The target was gp28, a protein of bacteriophage A118, listed with Leuconostoc as its source; the sequence used may represent a single domain.

Target sequence: MKLDEYLKLNNTTRYEVAKISGIPETSFKSIRNRDVNNLSGRFYRAIGLVLGKTGGQIYDEITADENTVFNFLGKHHVHDKERVTELLDYMLYFKKHDIDVTNVSFNRFENEIENGNISGDEDDVLKVIDNLIENFKNMKENVESGNLPTLEKID

The site was a mostly helical surface, where the target's hydrophobic Phe70, Leu73, Val84, Leu88, Met91 and Leu92 lay among polar residues including Asn67, Asn71, Lys81, Thr85, Lys95 and Lys96. A 93-residue minibinder met it mainly through its second and third helices and served as the first lead.

Starting binder: SLLEKMLEVLEKTKAAFEKQGQEIYAFIVQRGIDKVEEAIEKGEVDEDDLETLLVYMEIVEELVENFASEEDRASLMKEVKEIIKEIKKEIRQ

Computed backbone of the complex, before any changes:
Amino acid sequence: MKLDEYLKLNNTTRYEVAKISGIPETSFKSIRNRDVNNLSGRFYRAIGLVLGKTGGQIYDEITADENTVFNFLGKHHVHDKERVTELLDYMLYFKKHDIDVTNVSFNRFENEIENGNISGDEDDVLKVIDNLIENFKNMKENVESGNLPTLEKID
Amino acid sequence: SLLEKMLEVLEKTKAAFEKQGQEIYAFIVQRGIDKVEEAIEKGEVDEDDLETLLVYMEIVEELVENFASEEDRASLMKEVKEIIKEIKKEIRQ
Repeated sequence: MKLDEYLKLNNTTRYEVAKISGIPETSFKSIRNRDVNNLSGRFYRAIGLVLGKTGGQIYDEITADENTVFNFLGKHHVHDKERVTELLDYMLYFKKHDIDVTNVSFNRFENEIENGNISGDEDDVLKVIDNLIENFKNMKENVESGNLPTLEKID
Repeated sequence: SLLEKMLEVLEKTKAAFEKQGQEIYAFIVQRGIDKVEEAIEKGEVDEDDLETLLVYMEIVEELVENFASEEDRASLMKEVKEIIKEIKKEIRQ
């Protein structure tokens, strides 16, 4: 999610955040890109001050869509076109049928790499993708069979 | 004409991602191009086809918004959003 979009959804603006936090508005103008990992923590804390949240909560909310399937594919340089095609077909199916599969998050996987618990090589990345494909397959089968499962968020 | 406009915008978007070295995003855009070309070849576009094309364009909008370079993003977003608006108009809610 872009910074200005996040602020709009929360009924505020860069100008208002700058005013309340004491950070110059010109500093906020330079952070309009989508690479939120290059932003100083002071900006997240400033937004948190306005919204009554911690800087960490603001970071998590803004980056929810940064850790989407598409971001994961790009970040890990996935080249397996068959797997990507299968993922895309499932995502199109769900989107067309108004089935919400948002909150797909790879934060646990990324933390395991950062902590040195896994290497994050191609085999590790493809396992994550195959698990996601299997989860989407099962969800689609439940929908088509007329079962009324509890809607599950995919992590 | 709408389908031809869609194809033109999608080809521009694919080229932009290729220029950035973002092969996987260019591949995803190509899937949308293939779908538009399929619709042009059939010559008939029903409401289900338009809804499918709308979903493809919404995915492309997400890719441009989040991953296009600063150089290309504003121009591509304008064109993609215009196409989405036209498709929604054609669906006749």

All structures and binding effects described here were computed, and none was measured.

## Round 1: binder positions 31 and 67

With serine in place of Arg31 and asparagine in place of Phe67, predicted binding was reduced. Arg31 had lain against the target's Thr85 and Leu88, hydrogen-bonded to Thr85 and formed a salt bridge with Asp89; serine only grazed Leu88. Phe67 had covered the target's Phe70 and Asn71, whereas asparagine just brushed Asn71. Either loss could have been responsible.

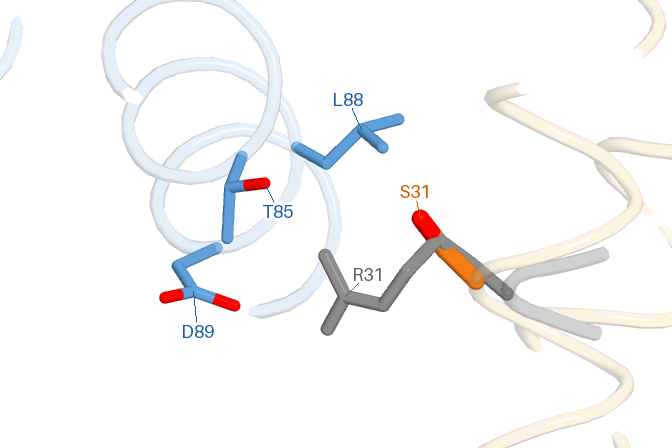
Serine in place of binder Arg31 near target Thr85, Leu88 and Asp89, with the old side chain gray, the new one orange and target residues blue. In every panel, a dashed line is a polar contact in that particular model; the text follows the consensus of the predictions, so the two can differ.

## Round 2: binder positions 28 and 67

A variant with valine in place of Ile28 and serine in place of Phe67 underperformed the current lead in silico. Valine, one carbon shorter, kept the target's Phe70 and Leu88 but lost Val84. Serine gave up the aromatic contact with target Phe70 and scarcely reached Asn71. Both swaps removed nonpolar surface, a plausible cause of the decline.

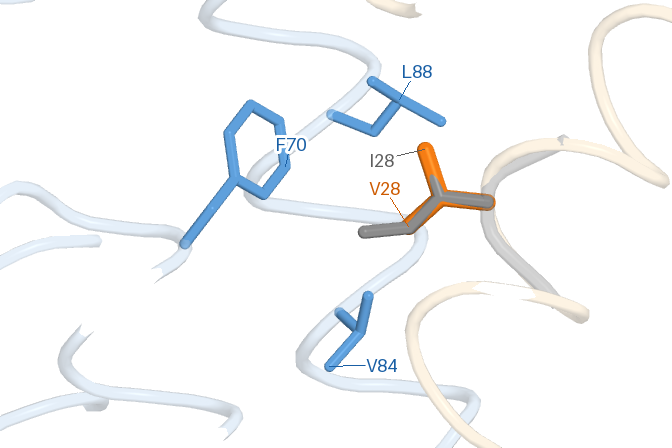
Valine in place of binder Ile28, with target Phe70, Val84 and Leu88.

## Round 3: binder positions 27 and 48

Valine in place of Phe27, together with asparagine in place of Asp48, greatly reduced predicted binding. The ring had spanned the target's Lys81 and Val84, but valine reached only Lys81. The salt bridge from Asp48 to target Lys96 became a hydrogen bond from a neutral amide. New contacts from binder Tyr56 and Ile59 to target Leu88 evidently did not compensate.

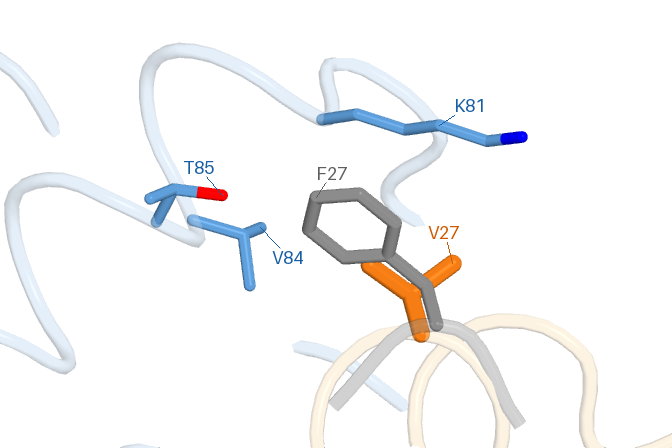
Valine in place of binder Phe27, with target Lys81, Val84 and Thr85.

## Round 4: binder positions 25 and 63

Predicted binding fell sharply with glutamine in place of Tyr25 and isoleucine in place of Leu63. Tyrosine had rested on the target's Phe70 and Gly74 and hydrogen-bonded to the Phe70 backbone; glutamine only skimmed Gly74. Contacts also shifted elsewhere, with binder Ile24 leaving target Leu73. Because Ile63 still met target Phe70, losing the tyrosine was the likelier cause.

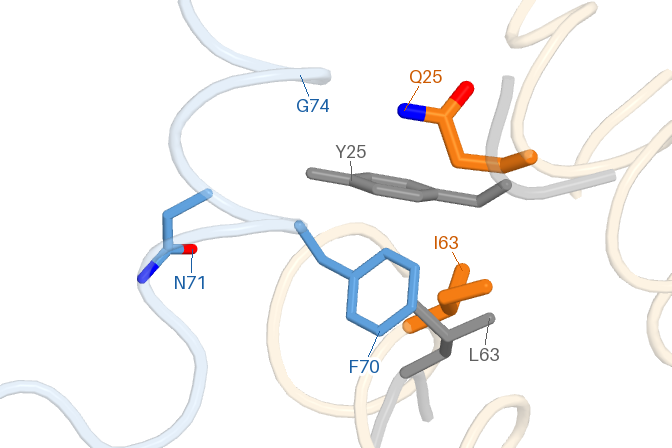
Glutamine in place of binder Tyr25 and isoleucine in place of Leu63, with target Phe70, Asn71 and Gly74.

## Round 5: binder positions 58 and 62

Aspartate in place of Glu58 and isoleucine in place of Glu62 improved predicted binding. Position 58 stayed against target Lys95. Glu62 had hardly reached the target's Phe70, whereas isoleucine settled against Glu66, Asn67 and Phe70, probably suiting the ring better and removing a negative charge near Glu66. Binder Asn66 and Phe67 also gained contact with target Asn67, the former including a hydrogen bond. This variant became the current lead.

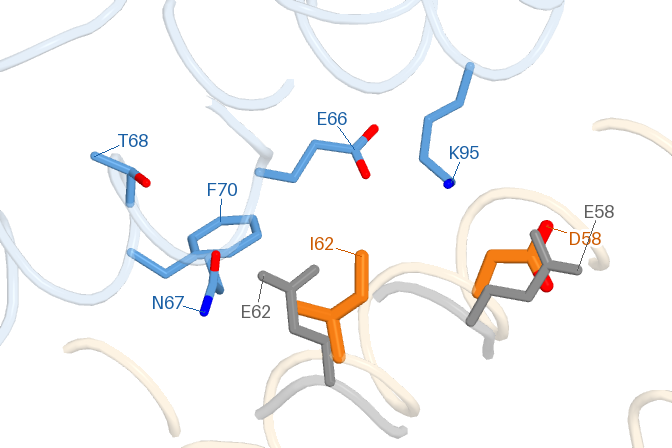
Isoleucine in place of binder Glu62 and aspartate in place of Glu58, with target Glu66, Asn67, Phe70 and Lys95.

## Round 6: binder positions 27 and 67

With methionine in place of Phe27 and tryptophan in place of Phe67, the design underperformed badly in silico. It could not be placed reliably on the target, so its contacts were unknown. Flexible methionine may have replaced the ring poorly at target Lys81 and Val84, or tryptophan may have been too bulky beside target Asn67, Phe70 and Asn71.

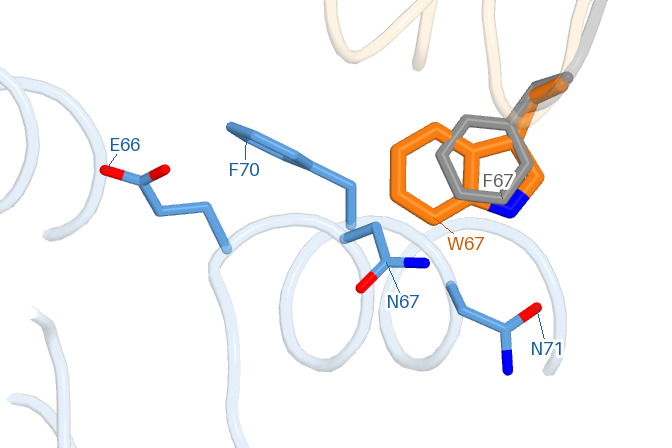
Tryptophan in place of binder Phe67, laid onto the earlier design's pose, with target Asn67, Phe70 and Asn71.

## Round 7: binder positions 31 and 44

Lysine in place of Arg31 and serine in place of Glu44 left predicted binding essentially unchanged. Lysine kept the contact with target Leu88 but not the salt bridge to Asp89, suggesting that the bridge was dispensable. Loop position 44 had no steady target contact in either form, and binder Phe67 lost touch with target Asn67. Neither swap was retained.

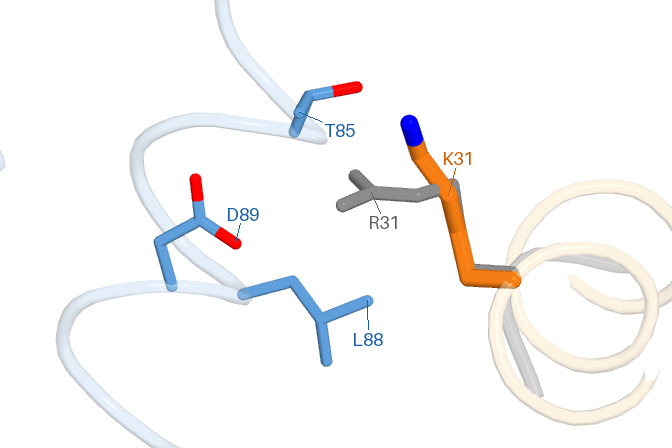
Lysine in place of binder Arg31, with target Thr85, Leu88 and Asp89.

## Round 8: binder positions 27 and 28

A large reduction in predicted binding followed from isoleucine in place of Phe27 and threonine in place of Ile28. No dependable bound arrangement emerged. These neighbors had together covered the target's Phe70, Lys81, Val84 and Leu88, so removing a ring and introducing a hydroxyl probably spoiled a largely nonpolar fit.

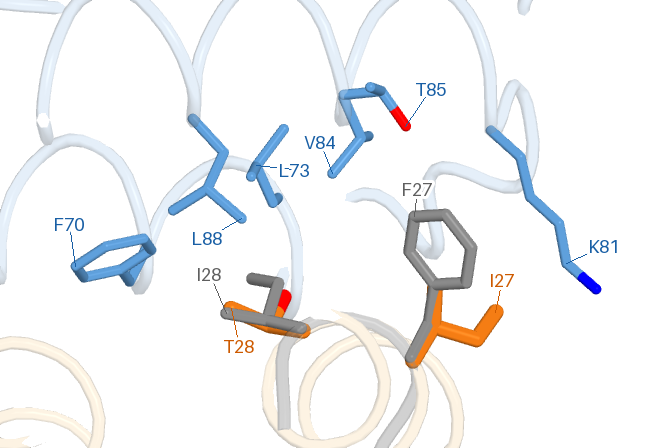
Threonine in place of binder Ile28 and isoleucine in place of Phe27, laid onto the earlier design's pose, with target Phe70, Lys81, Val84 and Leu88.

## Round 9: binder positions 31 and 58

Predicted binding was about the same with lysine in place of Arg31 and glutamate in place of Asp58. Lysine behaved as in round 7, and either acid at 58 lay against target Lys95. This pointed to Ile62 as the main source of the gain in round 5. The current lead stood.

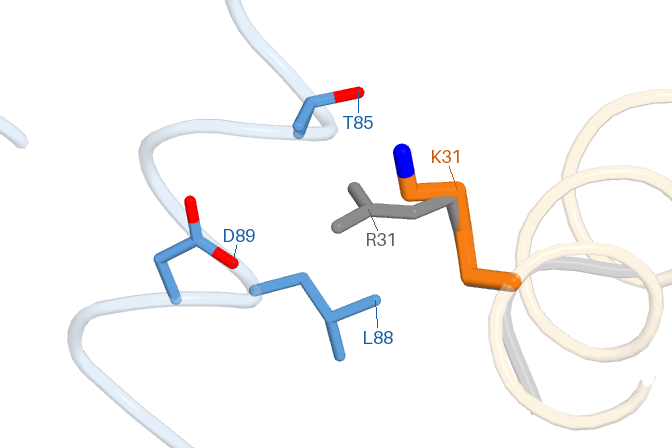
Lysine in place of binder Arg31, shown beside target Thr85, Leu88 and Asp89.

## Round 10: binder positions 63 and 67

The design with methionine in place of Leu63 and histidine in place of Phe67 underperformed severely in silico. Its position on the target was uncertain. Both original residues had pressed against target Phe70, which a more flexible chain and a smaller, more polar ring may have covered less well.

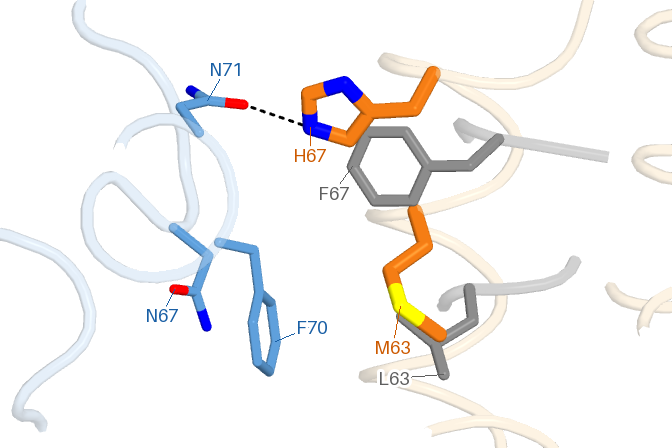
Histidine in place of binder Phe67 and methionine in place of Leu63, with target Asn67, Phe70 and Asn71.

## Round 11: binder positions 28 and 31

Valine in place of Ile28, paired with aspartate in place of Arg31, greatly reduced predicted binding. The modelled complex was too uncertain to show contacts. Aspartate put a short, negative side chain where arginine had paired with target Asp89, so repulsion was plausible, perhaps compounded by valine's shorter reach toward target Val84.

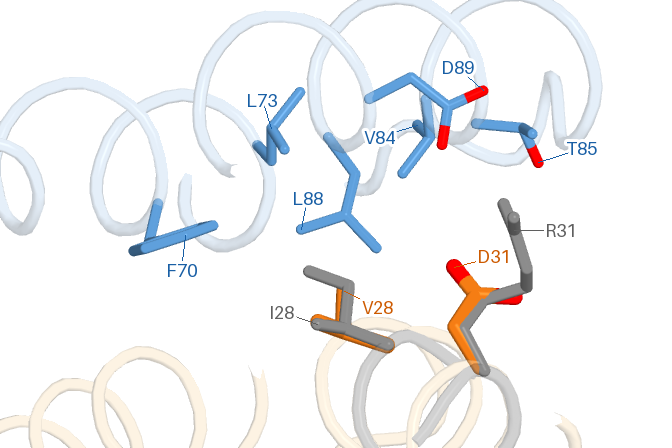
Valine in place of binder Ile28 and aspartate in place of Arg31, laid onto the earlier design's pose, with target Val84, Leu88 and Asp89.

## Round 12: binder positions 27 and 31

With leucine in place of Phe27 and glutamine in place of Arg31, predicted binding dropped steeply. No trustworthy binding mode was found. Leucine lacked the flat face that had met target Lys81 and Val84, and glutamine lacked a positive charge near target Asp89; their effects could not be separated.

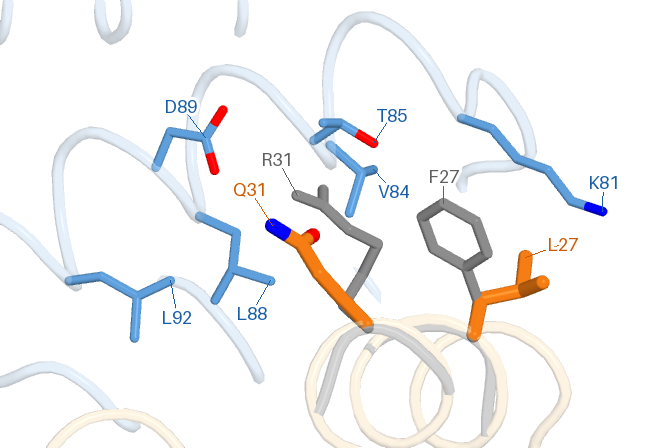
Glutamine in place of binder Arg31 and leucine in place of Phe27, laid onto the earlier design's pose, with target Lys81, Val84, Leu88 and Asp89.

## Round 13: binder positions 31 and 59

Lysine in place of Arg31 and leucine in place of Ile59 reduced predicted binding. Leucine kept the target's Phe70 and Lys95 and added Leu92, but binder Ile62 lost target Glu66 and binder Asn66 sat less closely against target Asn67. Since Lys31 had been tolerated earlier, leucine's different branching may have unsettled the third helix.

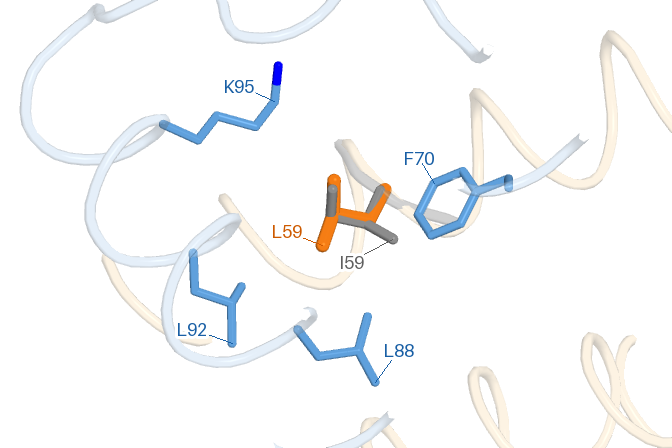
Leucine in place of binder Ile59, with target Phe70, Leu88, Leu92 and Lys95.

## Round 14: binder positions 27 and 31

A variant carrying glycine in place of Phe27 and lysine in place of Arg31 underperformed by a wide margin in silico. It had no reliable placement. Given the tolerance for lysine, glycine was the probable cause: it offered no side chain to target Lys81 and Val84, and it tends to destabilize helices.

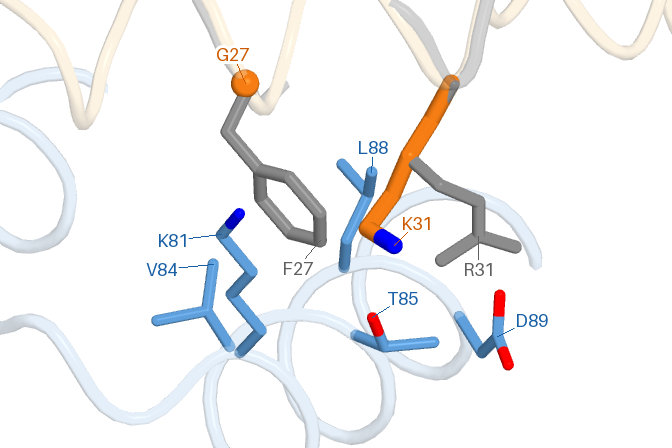
Lysine in place of binder Arg31 and glycine in place of Phe27, laid onto the earlier design's pose, with target Lys81, Val84, Leu88 and Asp89.

## Round 15: binder positions 31 and 59

With lysine in place of Arg31 and phenylalanine in place of Ile59, the design outperformed the current lead in silico. The ring kept target Phe70 and exchanged Lys95 for the hydrophobic Leu88 and Met91, while Lys31 lay along target Thr85 and Leu88. Elsewhere, binder Thr52 replaced Tyr56 against target Leu92, and binder Ile28 and Val55 lost target Val84 and Lys96, respectively. As lysine had brought no gain before, better filling of this nonpolar patch by phenylalanine was the likely explanation. Both swaps were carried forward.

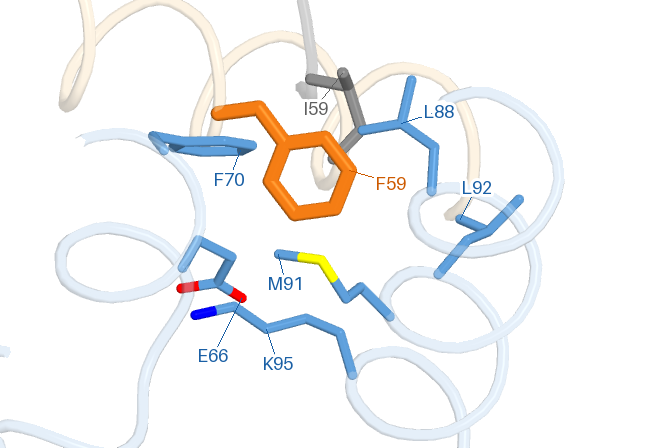
Phenylalanine in place of binder Ile59, with target Phe70, Leu88, Met91 and Lys95.

## Round 16: binder positions 27 and 59

Histidine in place of Phe27 and isoleucine in place of Phe59 greatly reduced predicted binding. Histidine kept target Lys81 and hydrogen-bonded to Thr85 but lost Val84. Isoleucine held target Phe70 without reaching Leu88 or Met91. Binder Tyr25 also stopped resting on target Phe70, and binder Asn66 lost its hydrogen bond to target Asn67. The new polar contact apparently could not offset these losses.

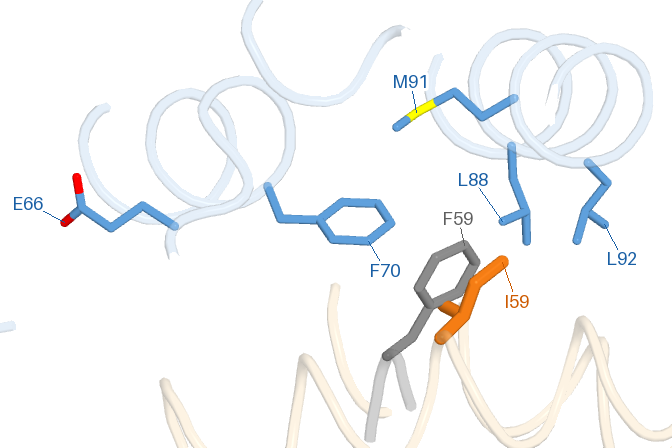
Isoleucine in place of binder Phe59, with target Phe70, Leu88 and Met91.

## The final design and its site

The best design came from round 15 and outperformed the starting binder in silico, with a confidently modelled interface. It differed from the start by Lys31, Asp58, Phe59 and Ile62.

Final binder: SLLEKMLEVLEKTKAAFEKQGQEIYAFIVQKGIDKVEEAIEKGEVDEDDLETLLVYMDFVEILVENFASEEDRASLMKEVKEIIKEIKKEIRQ

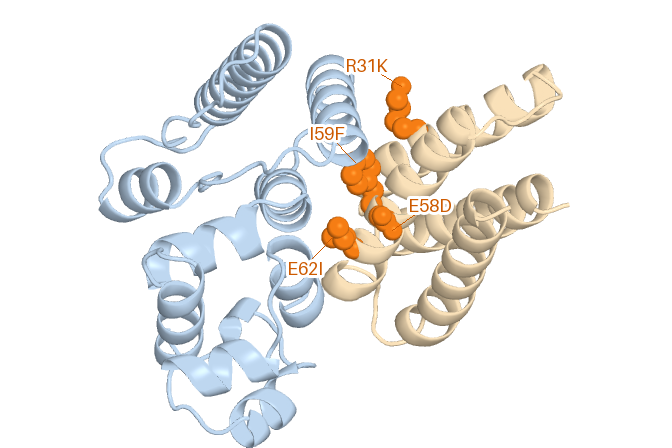
The whole final complex, with the target pale blue, the binder pale orange and side chains that differ from the start as orange spheres.

The predictions favored surrounding the target's Phe70 with nonpolar and aromatic side chains: binder Tyr25, Ile28, Phe59, Ile62, Leu63 and Phe67. Among these, Phe59 extended to target Leu88 and Met91, and Tyr25 added a backbone hydrogen bond. Binder Phe27 was favored against target Lys81 and Val84, and position 31 accepted either long, positive side chain beside target Leu88. Binder Ile24 and Val55 added nonpolar cover, while at the edges binder Asp48 and Thr52 engaged target Lys96, and binder Asn66 engaged target Asn67. Position 58 accepted either acid.

The predictions disfavored every variant that replaced binder Phe27, Phe67 or Tyr25, shrank Ile28, or put a short, neutral or acidic residue at 31. Leucine at 59 also appeared unfavorable. Because swaps always came in pairs, these preferences for individual positions remained inferences.